Mutating a minibinder against a bacterial DUF4258 domain-containing protein

The target was a bacterial DUF4258 domain-containing protein, or possibly one domain of it: MRRWIVQDRHGNEIYLTEERWQHIQRRHDELEGRLDDLLDTLRHGLRTQEALEPQKYRYRRAYKDLQYGFNHIVVVVIFRYDETGAPNNFAITAWGAYIHSKE

The starting design was a 70-residue minibinder: MSEEEEEKLERILQINFSILKLELKEEFGLASYIDDGGSISASDIIDDLLDRARDELFHLIVNIYDEQNQ

Backbone model:
């Protein structure tokens, strides 16, 4: 099964499987054809931890020319370990978001 | 909206959406474990929908609050 692997700003290796990428495109059509932007969000985006799901992180980055008036891409990643104790970090979903700017 | 107010909003939303997810999954016996990046379950679809909705609601509330107070 094909997958894409990137490294984030903190040196964590994160992968996205083709099955997950197809799921993302089916559920969030604003991301169709934007695989490179999704991966860029993982490489360079701002990472924040979910308080109630501490293995889950959101990566966020601003983009221009997104559909539907969106101005950011958000990618959700789960950080885990496999049975050997090695990192097993993967993207589970992503979507376009509109984040309002203050004046 | 201050950082403290945003943290409070985030906490309110996270708590309530987590309760909703848990109750739906437990009441209807839905699988919730994600062991790698390959498989998509009904639980994944529910999480995707609700997590996106929570994010959208957060930003909508921030915008409404800022418009009313600035």
């Amino acid at each position: 099964m094909r997958r894409w692997i990137v490294q984030d700003r903190h040196g964590n290796e994160i992968y996205l499987t083709e099955e997950r990428w197809q799921h993302i495109q089916r559920r969030h059509d604003e991301l169709e054809g934007r695989l490179d932007d999704l991966l860029d969000t993982l490489r360079h985006g701002l990472r924040t931890q979910e308080a109630l799901e501490p293995q889950k992180y959101r990566y966020r980055r601003a983009y221009k020319d997104l559909q539907y008036g969106f101005n950011h891409i958000v990618v959700v990643v789960i950080f885990r370990y496999d049975e050997t104790g090695a990192p097993n970090n993967f993207a589970i979903t992503a979507w376009g978001a509109y984040i309002h700017s203050k004046e | 909206m201050s950082e403290e107010e945003e943290e409070k909003l985030e906490r309110i939303l996270q708590i309530n959406f987590s309760i909703l997810k848990l109750e739906l999954k437990e009441e209807f016996g839905l699988a919730s474990y994600i062991d790698d990046g390959g498989s998509i379950s009904a639980s994944d679809i529910i999480d995707d929908l609700l997590d996106r909705a929570r994010d959208e609601l957060f930003h909508l509330i921030v915008n409404i609050y800022d418009e009313q107070n600035q």

The site centred on target strands carrying R58, T93 and W95, bordered by R20, H23, R27 and H28 and by a loop running from E50 to E53. The binder laid its second helix across those strands and its first helix beside that loop, while its own connecting loop reached toward the target's Y15, T17 and F90. Nothing was measured in a lab: every structure and outcome came from a model's predictions. Each trial was made on the best design so far, the current lead, and compared with it.

Trial 1, D35P+L49T+N63K, made the design more likely to bind, by the model. In the binder's loop, D35 had formed a backbone hydrogen bond with target N88, whereas proline only grazed target R20 and F90. On the second helix, T49 turned a faint contact with target R27 into a hydrogen bond, and its neighbour D48 gained a salt bridge to the same arginine. Binder K63 gave up a hydrogen bond to target H100 but lay against both that ring and Y98. Better polar pairing around R27 may have contributed, though no mutation was isolated. All three were carried forward.

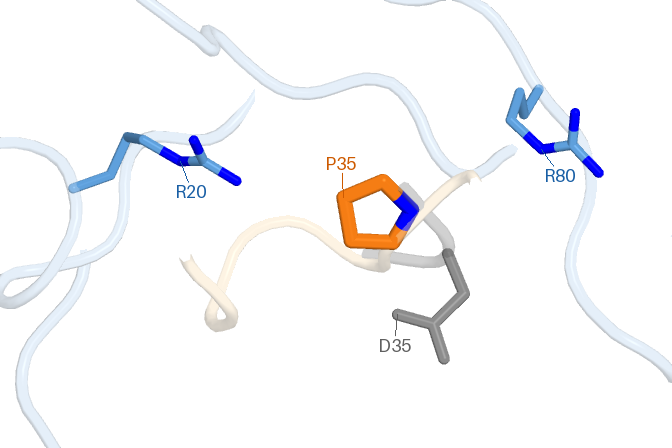
D35P is shown with target R20 and R80, with the old side chain in gray, the new one in orange and target residues in blue. In every panel, a dashed line is a polar contact in that particular model; the discussion ignores those that don't recur across predictions.

Trial 2, D51Y, was expected to hurt badly. This second-helix aspartate had formed a salt bridge with target K56, made a backbone hydrogen bond with R58 and rested against W95. Tyrosine kept the W95 contact and reached target V76, but lost the polar interactions. A small acid apparently suited this basic spot better than a large ring, even with the target's E53 nearby.

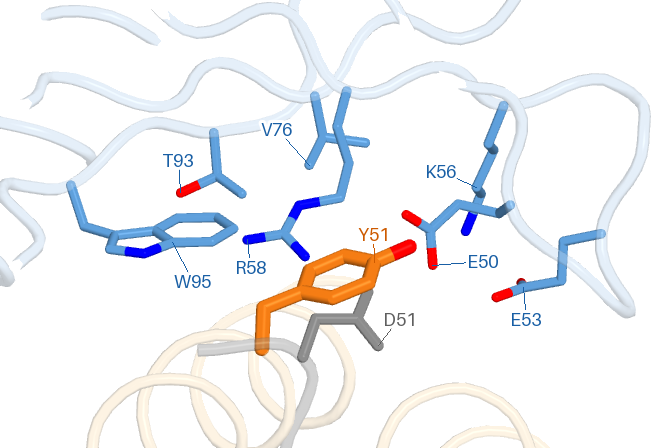
D51Y is shown among target E50, E53, K56, R58, V76, T93 and W95.

In trial 3, I34V+D48N+D51E left the design far less likely to bind, by the model. It could not be placed reliably on the target, so there were no new contacts to read. In the current lead, binder I34 leaned on target R80, while D48 paired with target R27 and hydrogen bonded to H28 and T93. Removing the charge at 48 while lengthening the acid at 51 may have spoiled a closely fitted polar network, but I34V could also have contributed.

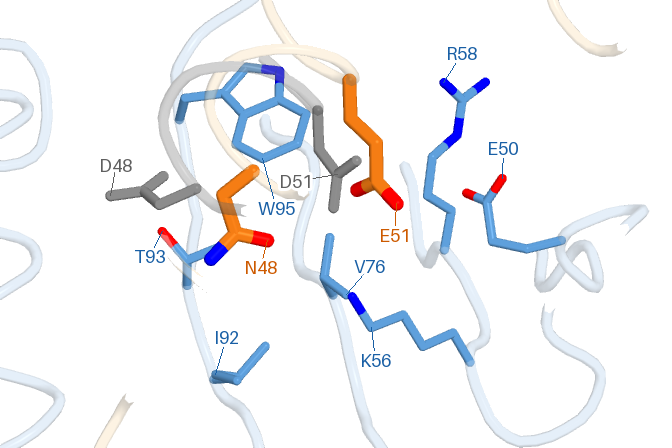
D48N and D51E are shown with target residues including K56, R58, T93 and W95.

Trial 4, E3D, was expected to make little difference. Near the start of the first helix, E3 had only brushed target K102, and the shorter aspartate made no lasting contact. There was probably little to lose here, and the mutation was not kept.

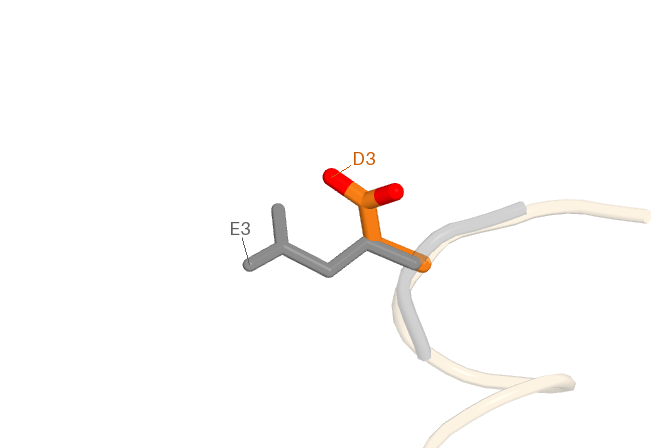
E3D is shown with no target residue close enough to be drawn.

With K21H in trial 5, binding became far less likely, by the model. The first-helix lysine had formed a salt bridge with target E53, although it also sat near the positive K56. Histidine had no consistent partner. Losing the charge pair was the obvious suspect, but this swap could not separate the cost of removing lysine from that of introducing histidine.

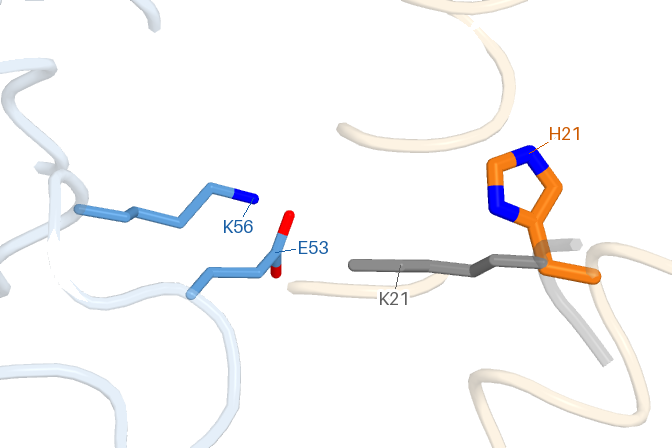
K21H is shown beside target E53 and K56.

Trial 6 introduced G37V, which was expected to hurt a great deal. The loop glycine had made a backbone hydrogen bond with target T17, and valine held no stable contact. Nearby, binder I34 lost target R80, and binder S39 and I40 lost their interactions with target R20. That spread suggested the branched side chain had disturbed how the whole loop sat.

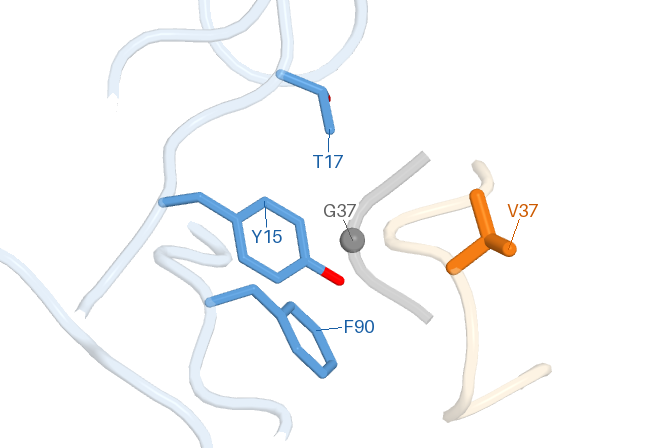
G37V is shown with target Y15, T17 and F90.

K63Q, in trial 7, left the design about as likely to bind, by the model. Glutamine stayed against target H100 but no longer reached Y98. Neither that contact nor the positive charge seemed essential at this end of the second helix. The current lead kept its lysine.

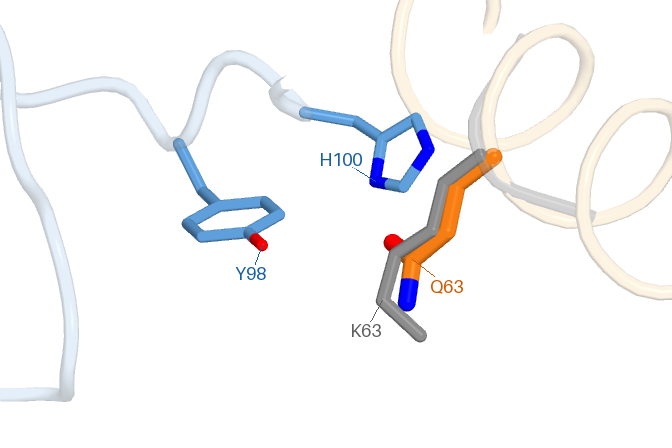
K63Q is shown next to target Y98 and H100.

Trial 8 combined K21N+D36S+V62I and was expected neither to help nor to hurt. Binder N21 lost the salt bridge to target E53, S36 gained a backbone hydrogen bond with target R20, and I62 skimmed target H100 just as valine had. Either the other mutations compensated or the salt bridge was dispensable, so its loss was not a secure explanation for K21H. None of the three was kept.

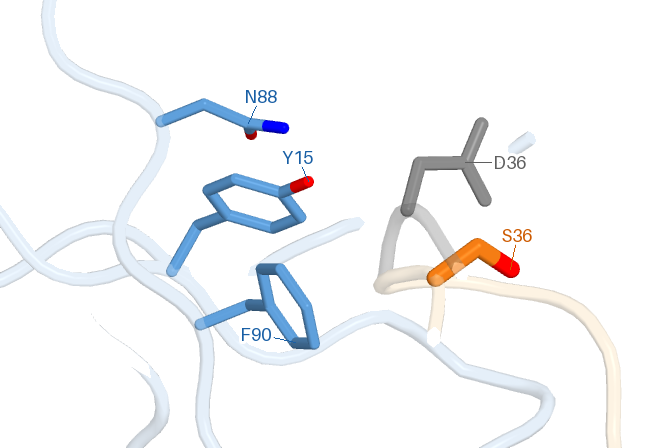
D36S is shown with target Y15, N88 and F90.

Trial 9, R52F, left the modelled likelihood of binding essentially unchanged. On the second helix, arginine had formed a salt bridge with target E30 and hydrogen bonds to H28 and the G96 backbone, while lying against H28 and W95. Phenylalanine retained only the contact with those rings. Covering them may have been the position's main job, or aromatic packing may have made up for the lost polar bonds. Arginine stayed.

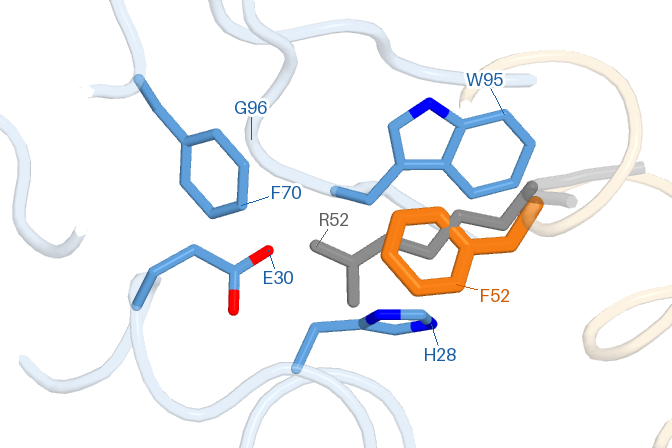
R52F is shown among target H28, E30, F70, W95 and G96.

In trial 10, I15V was expected to have no real effect. Both side chains made only glancing contact from the first helix to target L52, so trimming a carbon changed little at the interface. The current lead stood.

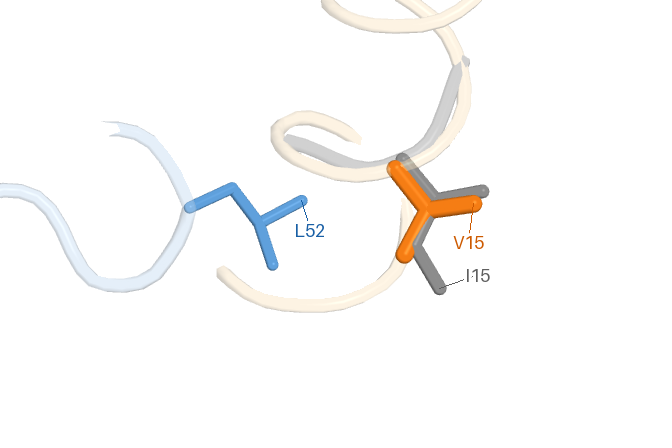
I15V is shown beside target L52.

Trial 11, G37P, was expected to help. Proline preserved the backbone hydrogen bond with target T17 and settled against Y15 and F90. Proline rings often sit well on aromatic side chains, and their restricted backbone can steady a turn. Since valine had hurt here, the gain probably came from proline's particular shape more than from added hydrophobic bulk. G37P joined the mutations from trial 1 in the current lead.

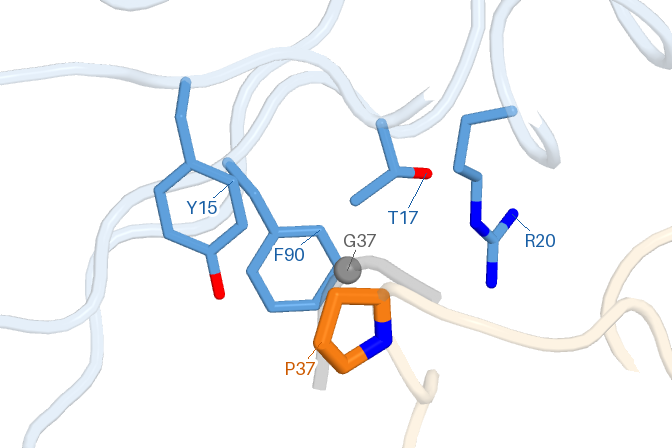
G37P is shown with target Y15, T17, R20 and F90.

After R52S+R54D+H59L in trial 12, the design was far less likely to bind, by the model, and it shifted on the target. Serine at 52 scarcely reached target H28 and W95. Reversing the charge at 54 removed a salt bridge to target E50, and leucine at 59 lost histidine's contact with target I99. Several supports along the second helix went at once, so the damage could not be assigned to any one.

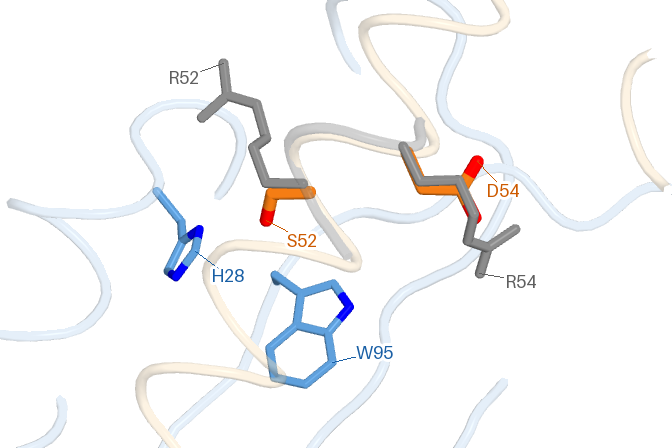
R52S and R54D are shown with target H28 and W95, the old binder laid onto the new pose.

Trial 13, I45M+D48S+R52W, was expected to hurt severely. Methionine lost the contact that binder I45 had with target R27. Serine at 48 still touched target T93, but lacked aspartate's salt bridge to R27 and its hydrogen bonds to H23, H28 and T93. Tryptophan at 52 covered target H28 and W95, as the tolerated phenylalanine had. That made D48S the likeliest cause, although it was not tested alone.

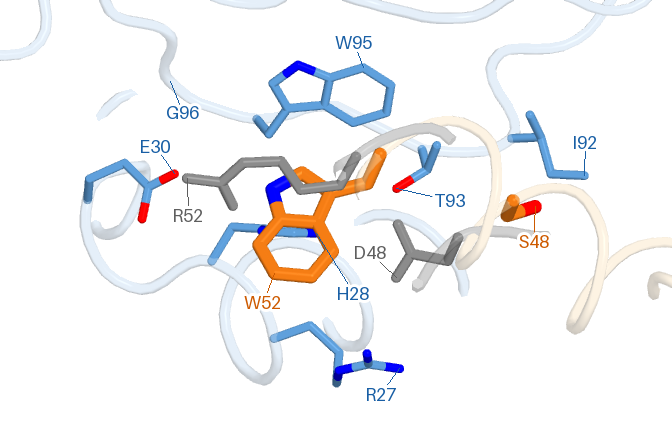
D48S and R52W are shown with target residues including R27, H28, T93 and W95.

In trial 14, I45R+R52H+R54Y made binding less likely, by the model. Arginine at 45 hardly met target R27, an unpromising partner given their shared charge. Histidine at 52 remained against target H28 and W95 without the old polar bonds. Tyrosine at 54 lost the salt bridge to target E50 and only grazed R58. Because R52F had tolerated similar losses, positions 45 and 54 were the stronger suspects, though neither was isolated.

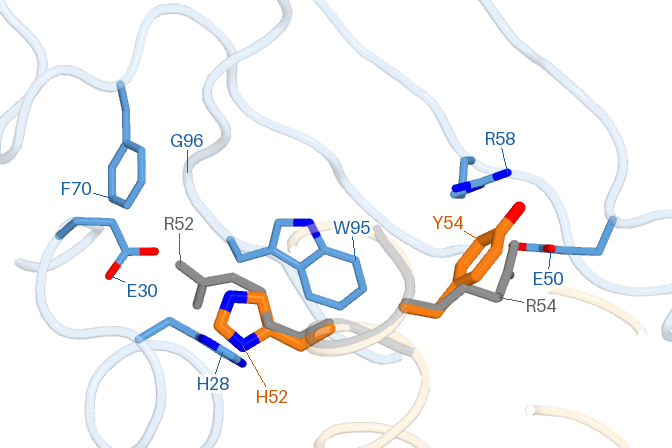
R52H and R54Y are shown with target residues including H28, E30, E50, R58 and W95.

T49D was expected to hurt in trial 15. It replaced threonine's hydrogen bond to target R27 with a salt bridge, which looked attractive in isolation. However, binder D48 lost its own salt bridge to R27, and binder D47 lost one to target K56. Another acid in this already acidic stretch seemed to compete with its neighbour, whereas neutral threonine could share the arginine.

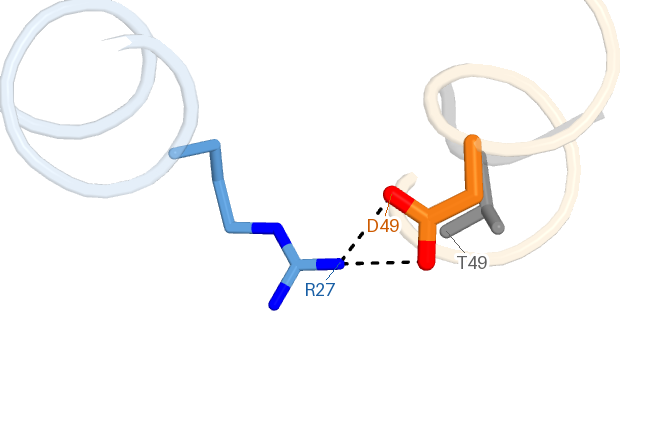
T49D is shown beside target R27.

Trial 16, D36T, left the design no more or less likely to bind, by the model. By now the current lead's D36 made a backbone hydrogen bond with target R20, and threonine did the same. An interaction through the main chain would plausibly tolerate such a swap, consistent with serine in trial 8. Aspartate was retained.

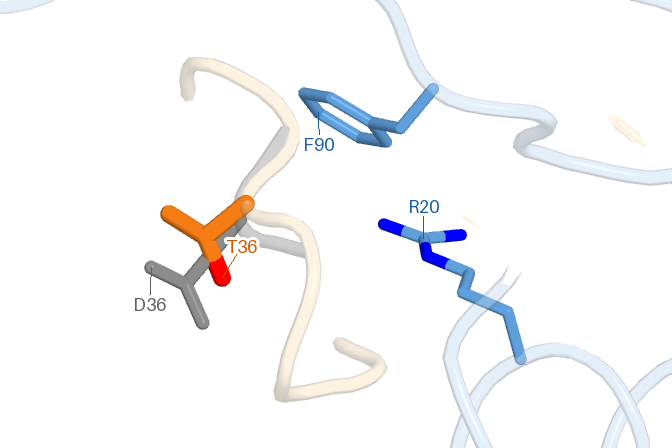
D36T is shown with target R20 and F90.

In trial 17, R52K was expected to be roughly neutral. Lysine kept the salt bridge to target E30, the hydrogen bond to H28 and the contact with the H28 and W95 rings, while dropping the bond to the G96 backbone. Its long, positively charged side chain appeared to be a fair substitute, but the current lead did not change.

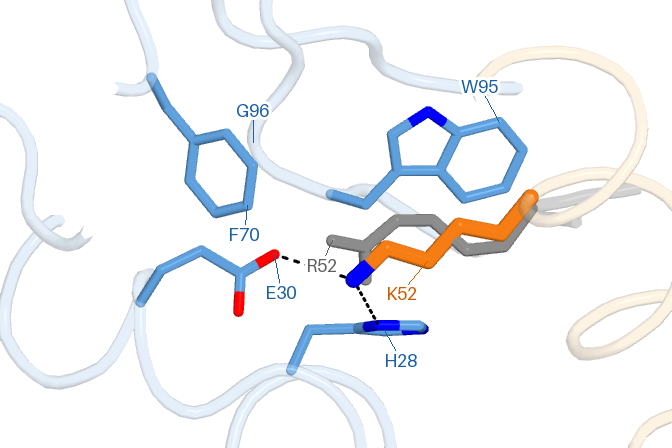
R52K is shown among target H28, E30, F70, W95 and G96.

Trial 18, K21A+D48E+D51P, made the design far less likely to bind, by the model, and gave no trustworthy arrangement of the complex. Alanine could not reproduce lysine's pairing with target E53. Glutamate lengthened the acid that had fitted among target H23, R27, H28 and T93. Proline removed an acid facing target K56 and probably distorted the second helix. Any of these might have contributed.

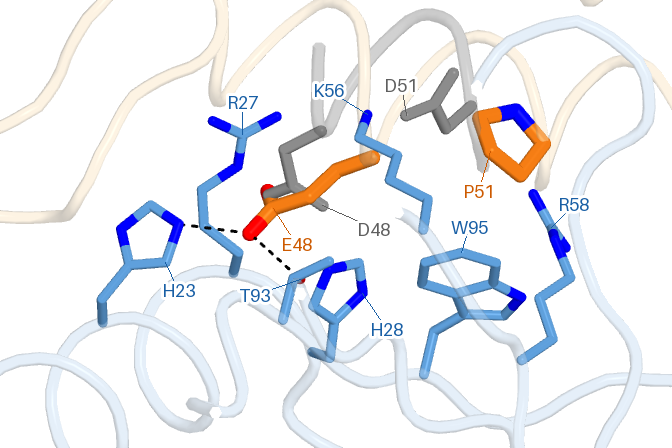
D48E and D51P are shown with target H23, R27, H28, K56, R58, T93 and W95.

S39P, in trial 19, was expected to hurt. The loop serine had made a backbone hydrogen bond with target R20, which proline reduced to a passing contact, and binder D47 lost its salt bridge to target K56. Proline may have imposed an unsuitable backbone shape here, despite suiting position 37 in the same loop.

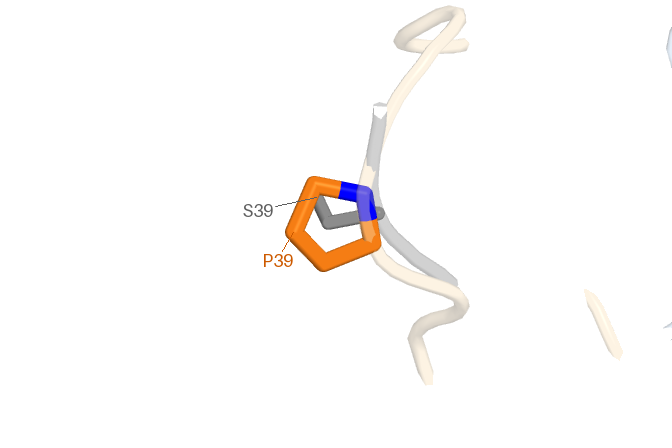
S39P is shown with no target residue near enough to be drawn.

The best design overall came from trial 11 and carried D35P+G37P+L49T+N63K. By the model, it was far more likely to bind than the starting design, and its interface was predicted with confidence.

Its sequence was: MSEEEEEKLERILQINFSILKLELKEEFGLASYIPDPGSISASDIIDDTLDRARDELFHLIVKIYDEQNQ

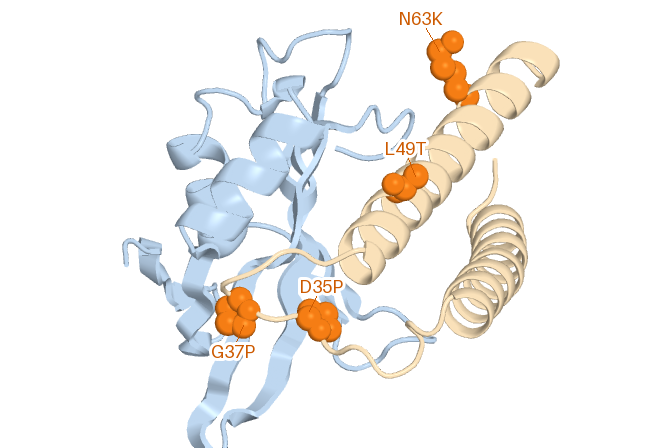
The whole final complex is shown with the target in pale blue, the binder in pale orange and the side chains that differ from the start as orange spheres.

For this target, the predictions favored a helix presenting short acids to the basic and polar centre of the site: binder D48 toward target H23, R27, H28 and T93, and binder D51 toward target K56, R58 and W95. Every variant that changed either fared far worse, although only position 51 was tested alone. Beside them, neutral threonine at 49 was preferred to another acid. Binder position 52 seemed to need enough reach to cover target H28 and W95, with arginine, lysine and phenylalanine serving about equally. Binder I45, R54 and H59 looked worth keeping, on the weaker evidence of combined mutations.

In the binder's loop, the predictions favored proline at 37 against target Y15 and F90, with backbone hydrogen bonds to target T17 and R20 intact. Binder P35 ended up against target I78 and F90, though its own contribution was never isolated. Binder positions 3, 15, 36 and 63 tolerated the modest swaps tried. The mutations to avoid, by the model, were valine at 37, proline at 39, histidine at 21, aspartate at 49 and tyrosine at 51, along with combinations that disturbed the central aspartates.